Engineer: The target is a DUF4143 domain-containing protein from Actinomycetes, possibly just one domain of it: MLESFVVQEAIRQTTWMDDPVSAGYWRTRDDIEVDLVLERHDGAVVAIEVKAGDHVKRTQLSPLVALRDRLGSSFVAGITFYTGATGYEVDDRIHVLPIERLWT

The starting design is a 72-residue minibinder: MSEAYKPTLKNALETAIEMVEGYLNQLEREREKAKKEGDEEEERDIEFNMMEMKAILSALRKALSEIEKLMQ

Folding the sequences together gives this model.
């Protein structure tokens, strides 16, 4: 189990020990949190966030950067969906992507 | 978008899709368990989570499709 998974008891109870993917969220003692973190049995991690605005401030990506830095090579990607029109890589393995029709 | 960015993003999207699909399979099994146990509140909570994951999966698939078109 990755050390960066500081999981509140309720979240951990939704994961299956024998399944190929674990899901949860990540929160540090400094109130840094990521809404959805997926971990594959081989340790690969993808983090996903959804933001309501049409631009993403760099400070809104700090939780993903922190998670990437703690996990190193196990961190495959952080993806933030937003309502803007353009996809881009903000930092190494951290992407901001359009969320067309996600909530329709 | 740079030439190096498109292959990297494609790999990230493929991995994310696989993992969200796997998580949806787990949620489906949990929903069936909640249904058999008569836990209507848990079943409803799982269905809502599944709906959110399906929306994320749709967004990931669309992003992958767009990137694949740009890589031609």
């Amino acid at each position: 189990m990755l050390e960066s998974f500081v999981v509140q008891e309720a979240i951990r109870q939704t994961t299956w020990m024998d399944d190929p993917v674990s899901a949860g969220y990540w929160r540090t003692r400094d109130d840094i949190e990521v809404d959805l973190v997926l971990e594959r049995h081989d340790g690969a991690v993808v983090a996903i966030e959804v933001k309501a605005g049409d631009h993403v401030k760099r400070t809104q990506l700090s939780p993903l950067v922190a998670l990437r830095d703690r996990l190193g090579s196990s961190f495959v990607a952080g993806i933030t969906f937003y309502t803007g029109a353009t996809g881009y890589e903000v930092d190494d393995r951290i992407h901001v992507l359009p969320i067309e029709r996600l909530w329709t | 978008m740079s030439e190096a960015y498109k292959p990297t993003l494609k790999n990230a999207l493929e991995t994310a899709i696989e993992m969200v699909e796997g998580y949806l399979n787990q949620l489906e099994r949990e929903r069936e368990k909640a249904k058999k146990e008569g836990d209507e509140e848990e079943e409803r909570d799982i269905e809502f989570n599944m709906m959110e994951m399906k929306a994320i999966l749709s967004a990931l698939r669309k992003a992958l499709s767009e990137i694949e078109k740009l890589m031609q």

Where do they meet?

Analyst: Every structure and binding effect here is computed, not measured. Two binder helices cover largely nonpolar target strands, including Val21, Leu38, Val46, Ile48 and Phe81, with charged Asp19 and Arg40 nearby. Each round is compared with the incumbent, the best design so far.

Engineer: Should I expect Glu52 to Phe to leave binding intact, or change it?

Analyst: Leave it intact, by prediction, so the starting design stays. Neither side chain makes steady target contact from this spot on helix 2.

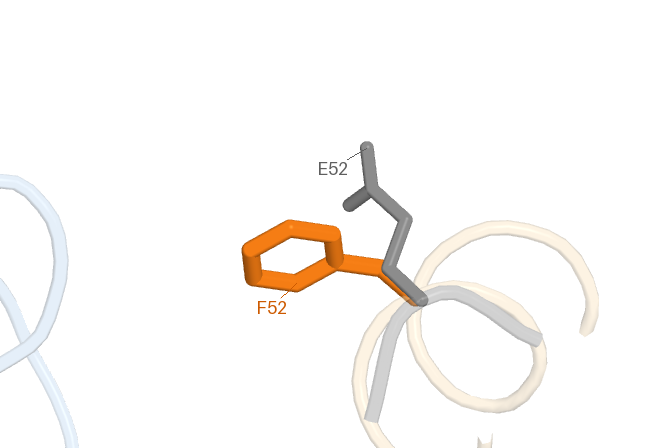
Binder Glu52 to Phe, with the old side chain gray and the new orange; target residues, blue in these close-ups, are too distant to appear. These views use one predicted model apiece and draw its polar contacts as dashes; the description keeps to bonds found in a majority of the models.

Engineer: Does Thr15 to Asp damage the interface?

Analyst: Yes, binding likely suffers, and it is dropped. On helix 1, threonine rests against target Val76, whereas aspartate forms a salt bridge with target Arg40. The ion pair apparently cannot repay the lost nonpolar contact.

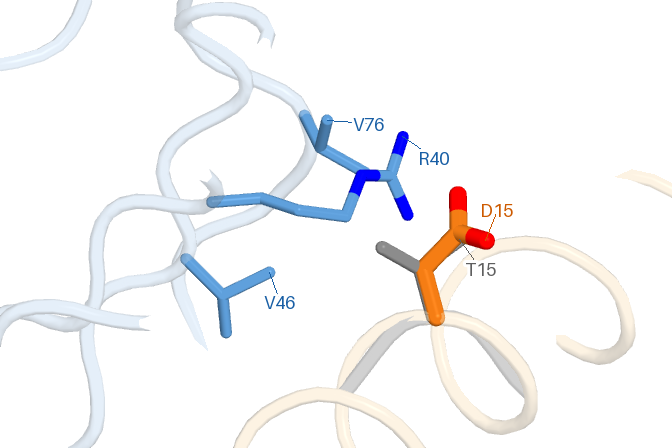
Binder Thr15 to Asp, with target Arg40, Val46 and Val76.

Engineer: Does the Arg29 to Gln variant outperform the incumbent?

Analyst: No, they are predicted to perform alike, so arginine stays. Glutamine gives up a salt bridge from helix 1 to target Asp19, suggesting that this pairing contributes little.

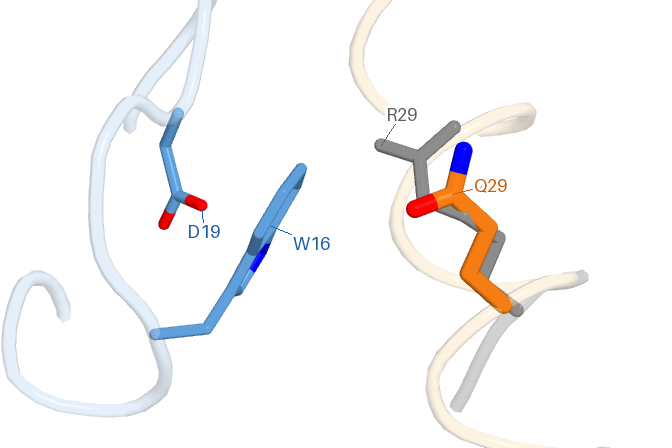
Binder Arg29 to Gln, with target Trp16 and Asp19.

Engineer: Next door, would Glu30 to Lys change binding?

Analyst: Yes, for the better in the prediction, making it the incumbent. Glutamate had no steady partner, while lysine pairs with target Asp19. Binder Gln26 also gains contact with target Pro20, and binder Arg29 hydrogen-bonds to the target's Asp18 backbone. Reversing the charge plausibly settles helix 1 against this acidic patch.

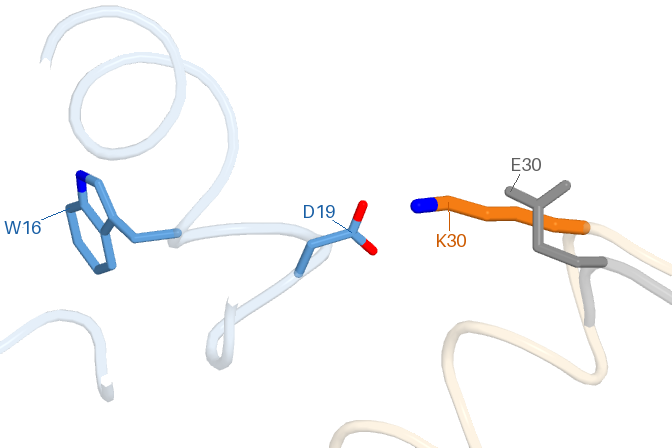
Binder Glu30 to Lys, with target Trp16 and Asp19.

Engineer: Do Lys54 to Arg and Lys62 to Arg together harm the interface?

Analyst: No, binding likely holds, and both helix 2 lysines stay. Position 54 finds no partner either way. Lys62 grazes target Glu100, while arginine hydrogen-bonds to the target's Ile99 backbone without evident benefit.

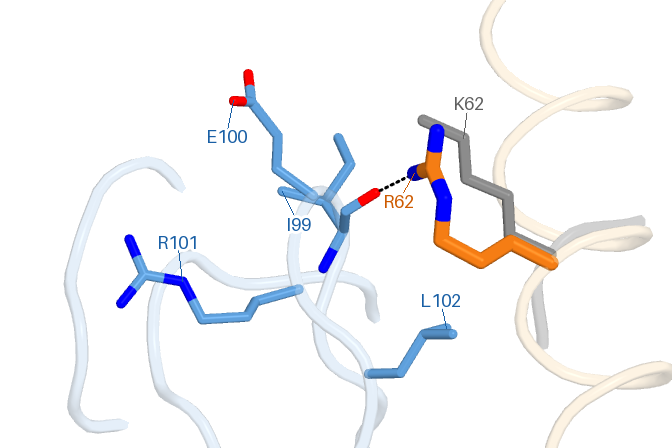
Binder Lys62 to Arg, with target Ile99, Glu100 and Arg101.

Engineer: Does Met19 to Gln beat the incumbent?

Analyst: No, predicted binding is far worse, and it is discarded. Methionine reaches from helix 1 to target Leu38, Glu39, Arg40 and Val46; with glutamine, the binder cannot be reliably placed. The two are similar in size, so the likely problem is burying a polar amide against nonpolar side chains.

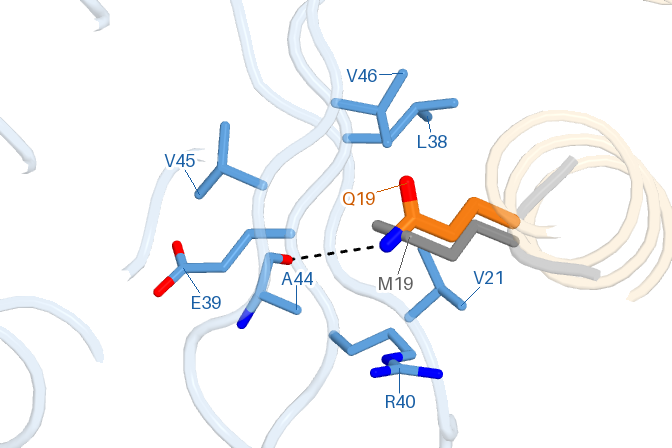
Binder Met19 to Gln, with target Leu38, Arg40 and Val46.

Engineer: What should I expect from Gln26 to Glu with Arg29 to Glu?

Analyst: Weaker predicted binding, so neither is kept. Glu26 retains glutamine's hydrogen bond to the target's Val21 backbone, but brings negative charge close to target Asp19. Glu29 loses arginine's links to target Asp18 and Asp19. Repulsion is a reasonable explanation, though the blame cannot be divided.

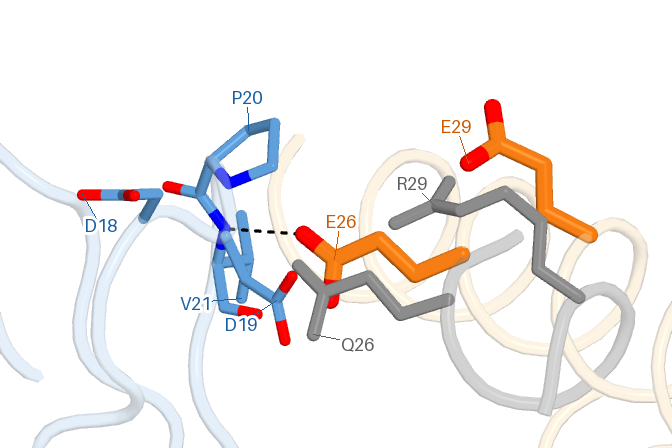
Binder Gln26 to Glu and Arg29 to Glu, with target Asp18, Asp19 and Val21.

Engineer: Is the interface hurt by Asn49 to Glu plus Lys62 to Ala?

Analyst: No, binding likely holds, and the incumbent stands. On helix 2, position 49 has no steady contact before or after, and alanine gives up only a glancing touch on target Glu100.

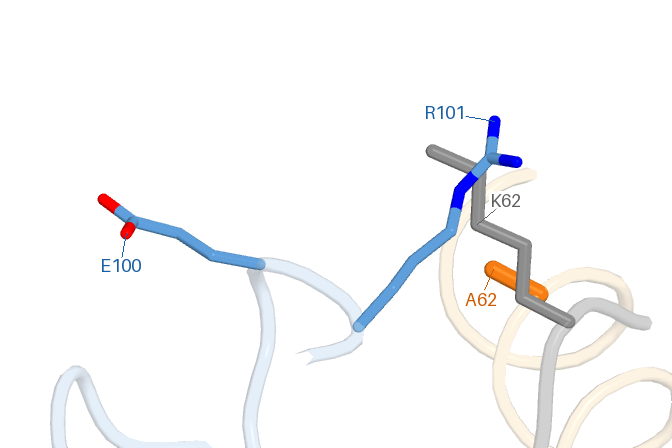
Binder Lys62 to Ala, with target Glu100 and Arg101.

Engineer: With Lys30 in place, does Glu52 to Phe outperform the incumbent?

Analyst: No, their predicted binding is similar, so it is set aside. Unlike glutamate, the ring brushes target Leu36, perhaps too lightly to matter.

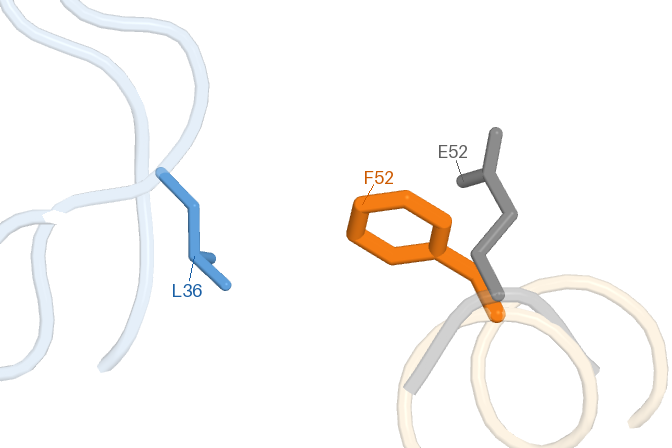
Binder Glu52 to Phe, with target Leu36.

Engineer: Will Tyr5 to Arg alter binding or preserve it?

Analyst: Preserve it, the prediction says, and tyrosine stays. From helix 1, tyrosine lies against target Tyr88, Glu89 and His95, hydrogen-bonding to the histidine. Arginine merely skims Glu89. The contacts don't explain why that loss is tolerated.

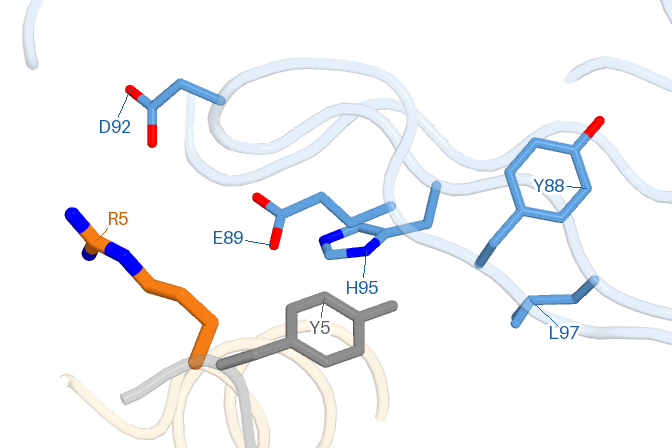
Binder Tyr5 to Arg, with target Tyr88, Glu89 and His95.

Engineer: Would Met19 to Asp with Tyr23 to Val damage the interface?

Analyst: Yes, binding likely suffers severely, and both are rejected. No dependable bound arrangement emerges. The incumbent's Met19 sits against target Leu38 and Val46, and its Tyr23, a turn along helix 1, covers target Val21 and Ala23. Burying a charge and shrinking the ring could both contribute.

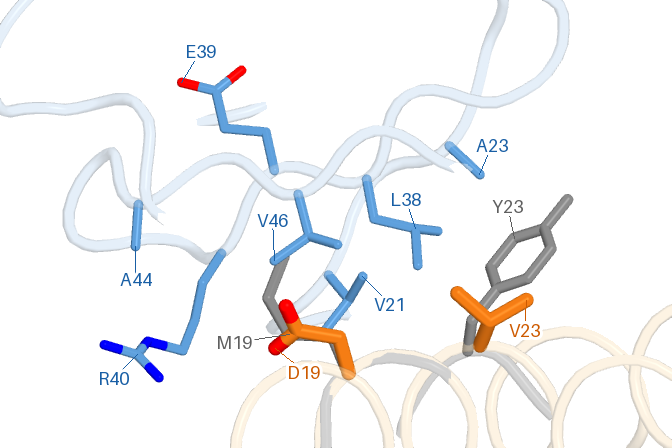
Binder Met19 to Asp and Tyr23 to Val, laid onto the earlier design's pose, with target Val21, Ala23, Leu38 and Val46.

Engineer: Does Gly22 to Thr with Ala63 to Ser improve on the incumbent?

Analyst: Yes, it is predicted to outperform, and both carry forward. On helix 1, threonine meets target Pro20 and Val21, where glycine had no steady contact. On helix 2, alanine grazed target Leu97, and serine also brushes Phe81 and Pro98. Filling space and replacing a flexible glycine could help, but neither substitution is isolated.

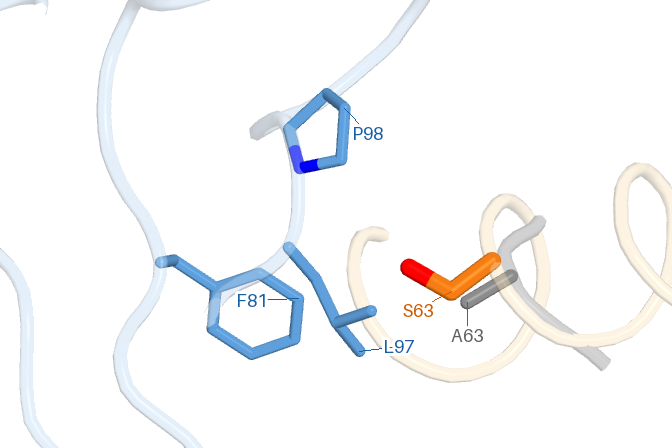
Binder Ala63 to Ser, with target Phe81, Leu97 and Pro98.

Engineer: Should Thr22 to Arg with Gln26 to Glu shift binding?

Analyst: Yes, for the worse as modelled, so both are dropped. Arginine keeps threonine's contact with target Val21 but loses Pro20. Glutamate keeps only Pro20, losing Asp19 and Val21, backbone hydrogen bond included. Binder Lys30's salt bridge also disappears. Both variants with Glu26 fare worse, which suggests, without proving, that acid suits this spot poorly.

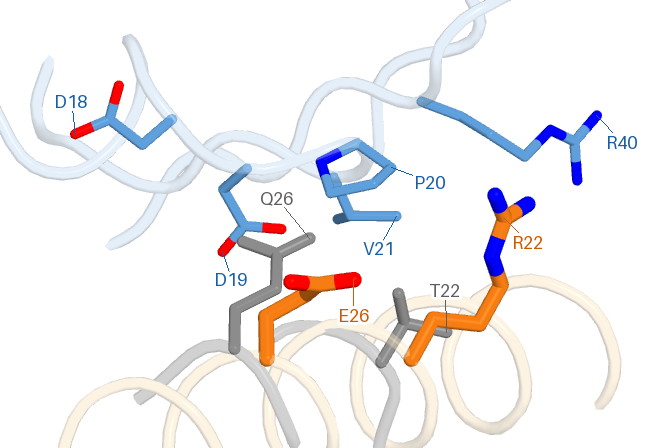
Binder Gln26 to Glu and Thr22 to Arg, with target Asp19, Pro20 and Val21.

Engineer: Do Val20 to Trp and Tyr23 to Val impair the interface?

Analyst: Yes, predicted binding falls sharply, and the incumbent remains. On helix 1, Val20 only grazed target Leu38, whereas tryptophan presses against Leu36, Leu38 and Ile48. Val23 keeps target Val21 but trades Ala23 for Leu38. Binder Met53 loses target Leu36, and binder Gln26 no longer nestles against Val21. The bulky indole may crowd its neighbours, or the missing tyrosine may be the problem.

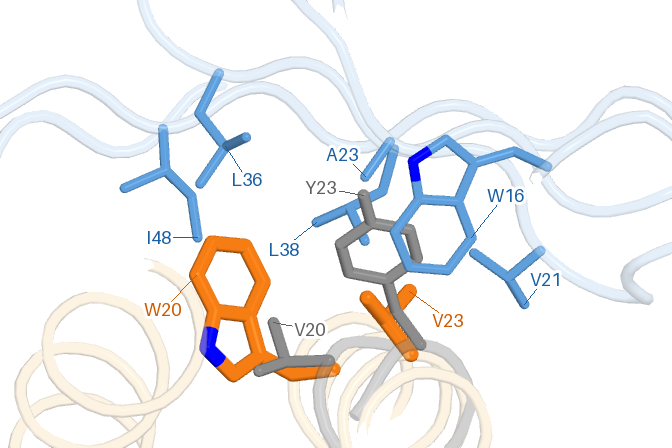
Binder Tyr23 to Val and Val20 to Trp, with target Val21, Ala23, Leu36, Leu38 and Ile48.

Engineer: Does Met19 to Phe with Val20 to Arg surpass the incumbent?

Analyst: No, it is predicted to underperform badly and is discarded. The binder has no trustworthy placement. A rigid ring may not fit where methionine bends between target Leu38 and Val46, and arginine puts charge where valine bordered Leu38. Either could be responsible.

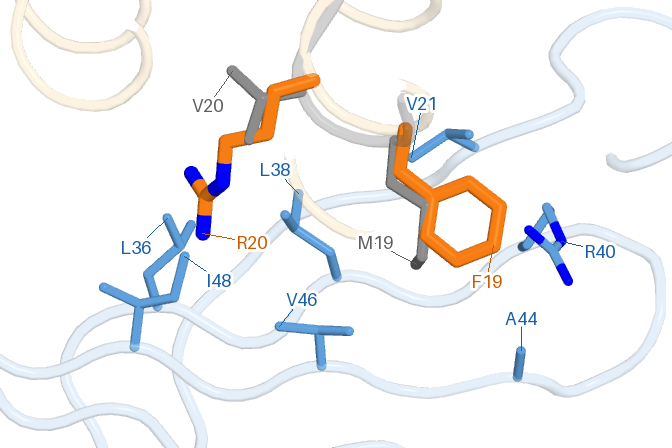
Binder Met19 to Phe and Val20 to Arg, laid onto the earlier design's pose, with target Leu36, Leu38 and Val46.

Engineer: Would Lys6 to Leu with Glu52 to Phe leave binding as it is?

Analyst: It improves in the prediction, giving a new incumbent. Position 6, on helix 1, has no steady target contact either way, and Phe52 again just brushes target Leu36. Binder Met19 trades target Glu39 for Ala44. These contacts don't explain the gain. Phe52 alone was neutral in earlier designs, but Leu6 is never tried alone, so the pair shares the credit.

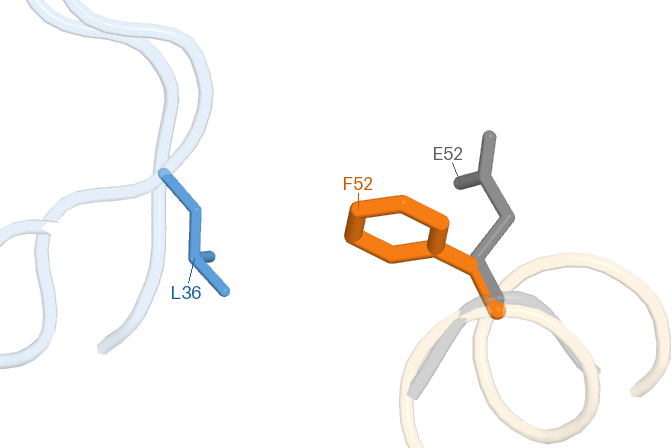
Binder Glu52 to Phe, with target Leu36.

Engineer: Does Glu18 to Trp weaken the interface?

Analyst: No, binding likely holds, and glutamate stays. Its salt bridge from helix 1 to target Arg40 gives way to a ring lying against Arg40 and Val21, apparently an even exchange.

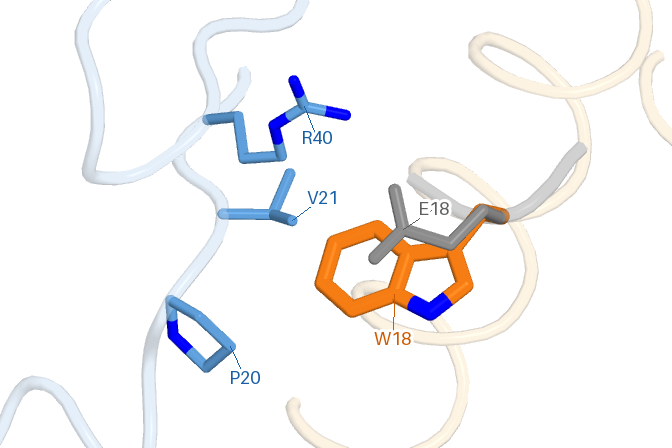
Binder Glu18 to Trp, with target Pro20, Val21 and Arg40.

Engineer: Which design comes out best?

Analyst: The one combining Lys6 to Leu, Gly22 to Thr, Glu30 to Lys, Glu52 to Phe and Ala63 to Ser. Its interface is confidently modelled, and its predicted binding is far better than the start's: MSEAYLPTLKNALETAIEMVETYLNQLERKREKAKKEGDEEEERDIEFNMMFMKAILSALRKSLSEIEKLMQ

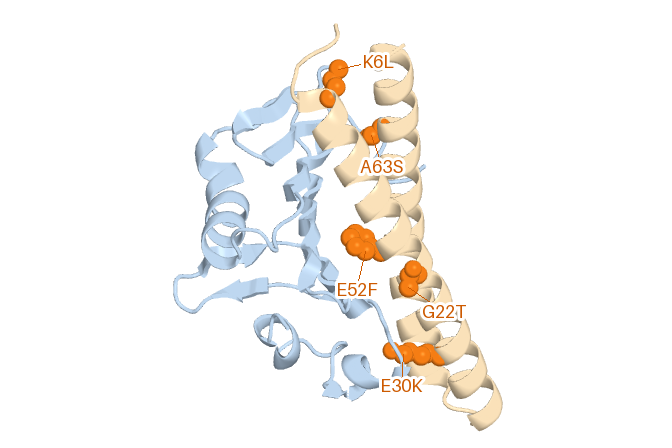
The whole final complex, target pale blue and binder pale orange, with side chains that differ from the start as orange spheres.

Engineer: What does this target want from a binder?

Analyst: The predictions favor a flexible, nonpolar Met19 against target Val21, Leu38 and Val46, flanked by the binder's small Val20 and aromatic Tyr23, though those two were only changed in pairs. Binder Leu9, Met53, Ile56, Ala59 and Leu60 extend the nonpolar contact, but were never varied.

Around that core, they favor binder Thr15 against target Val76, compact Thr22 and neutral Gln26 beside target Pro20 and Val21, and positive Lys30 facing target Asp19. Binder positions 5, 18 and 62 appear tolerant. They disfavor polar side chains at binder position 19, aspartate at 15, acids near target Asp19 and, less certainly, bulk or charge at binder position 20.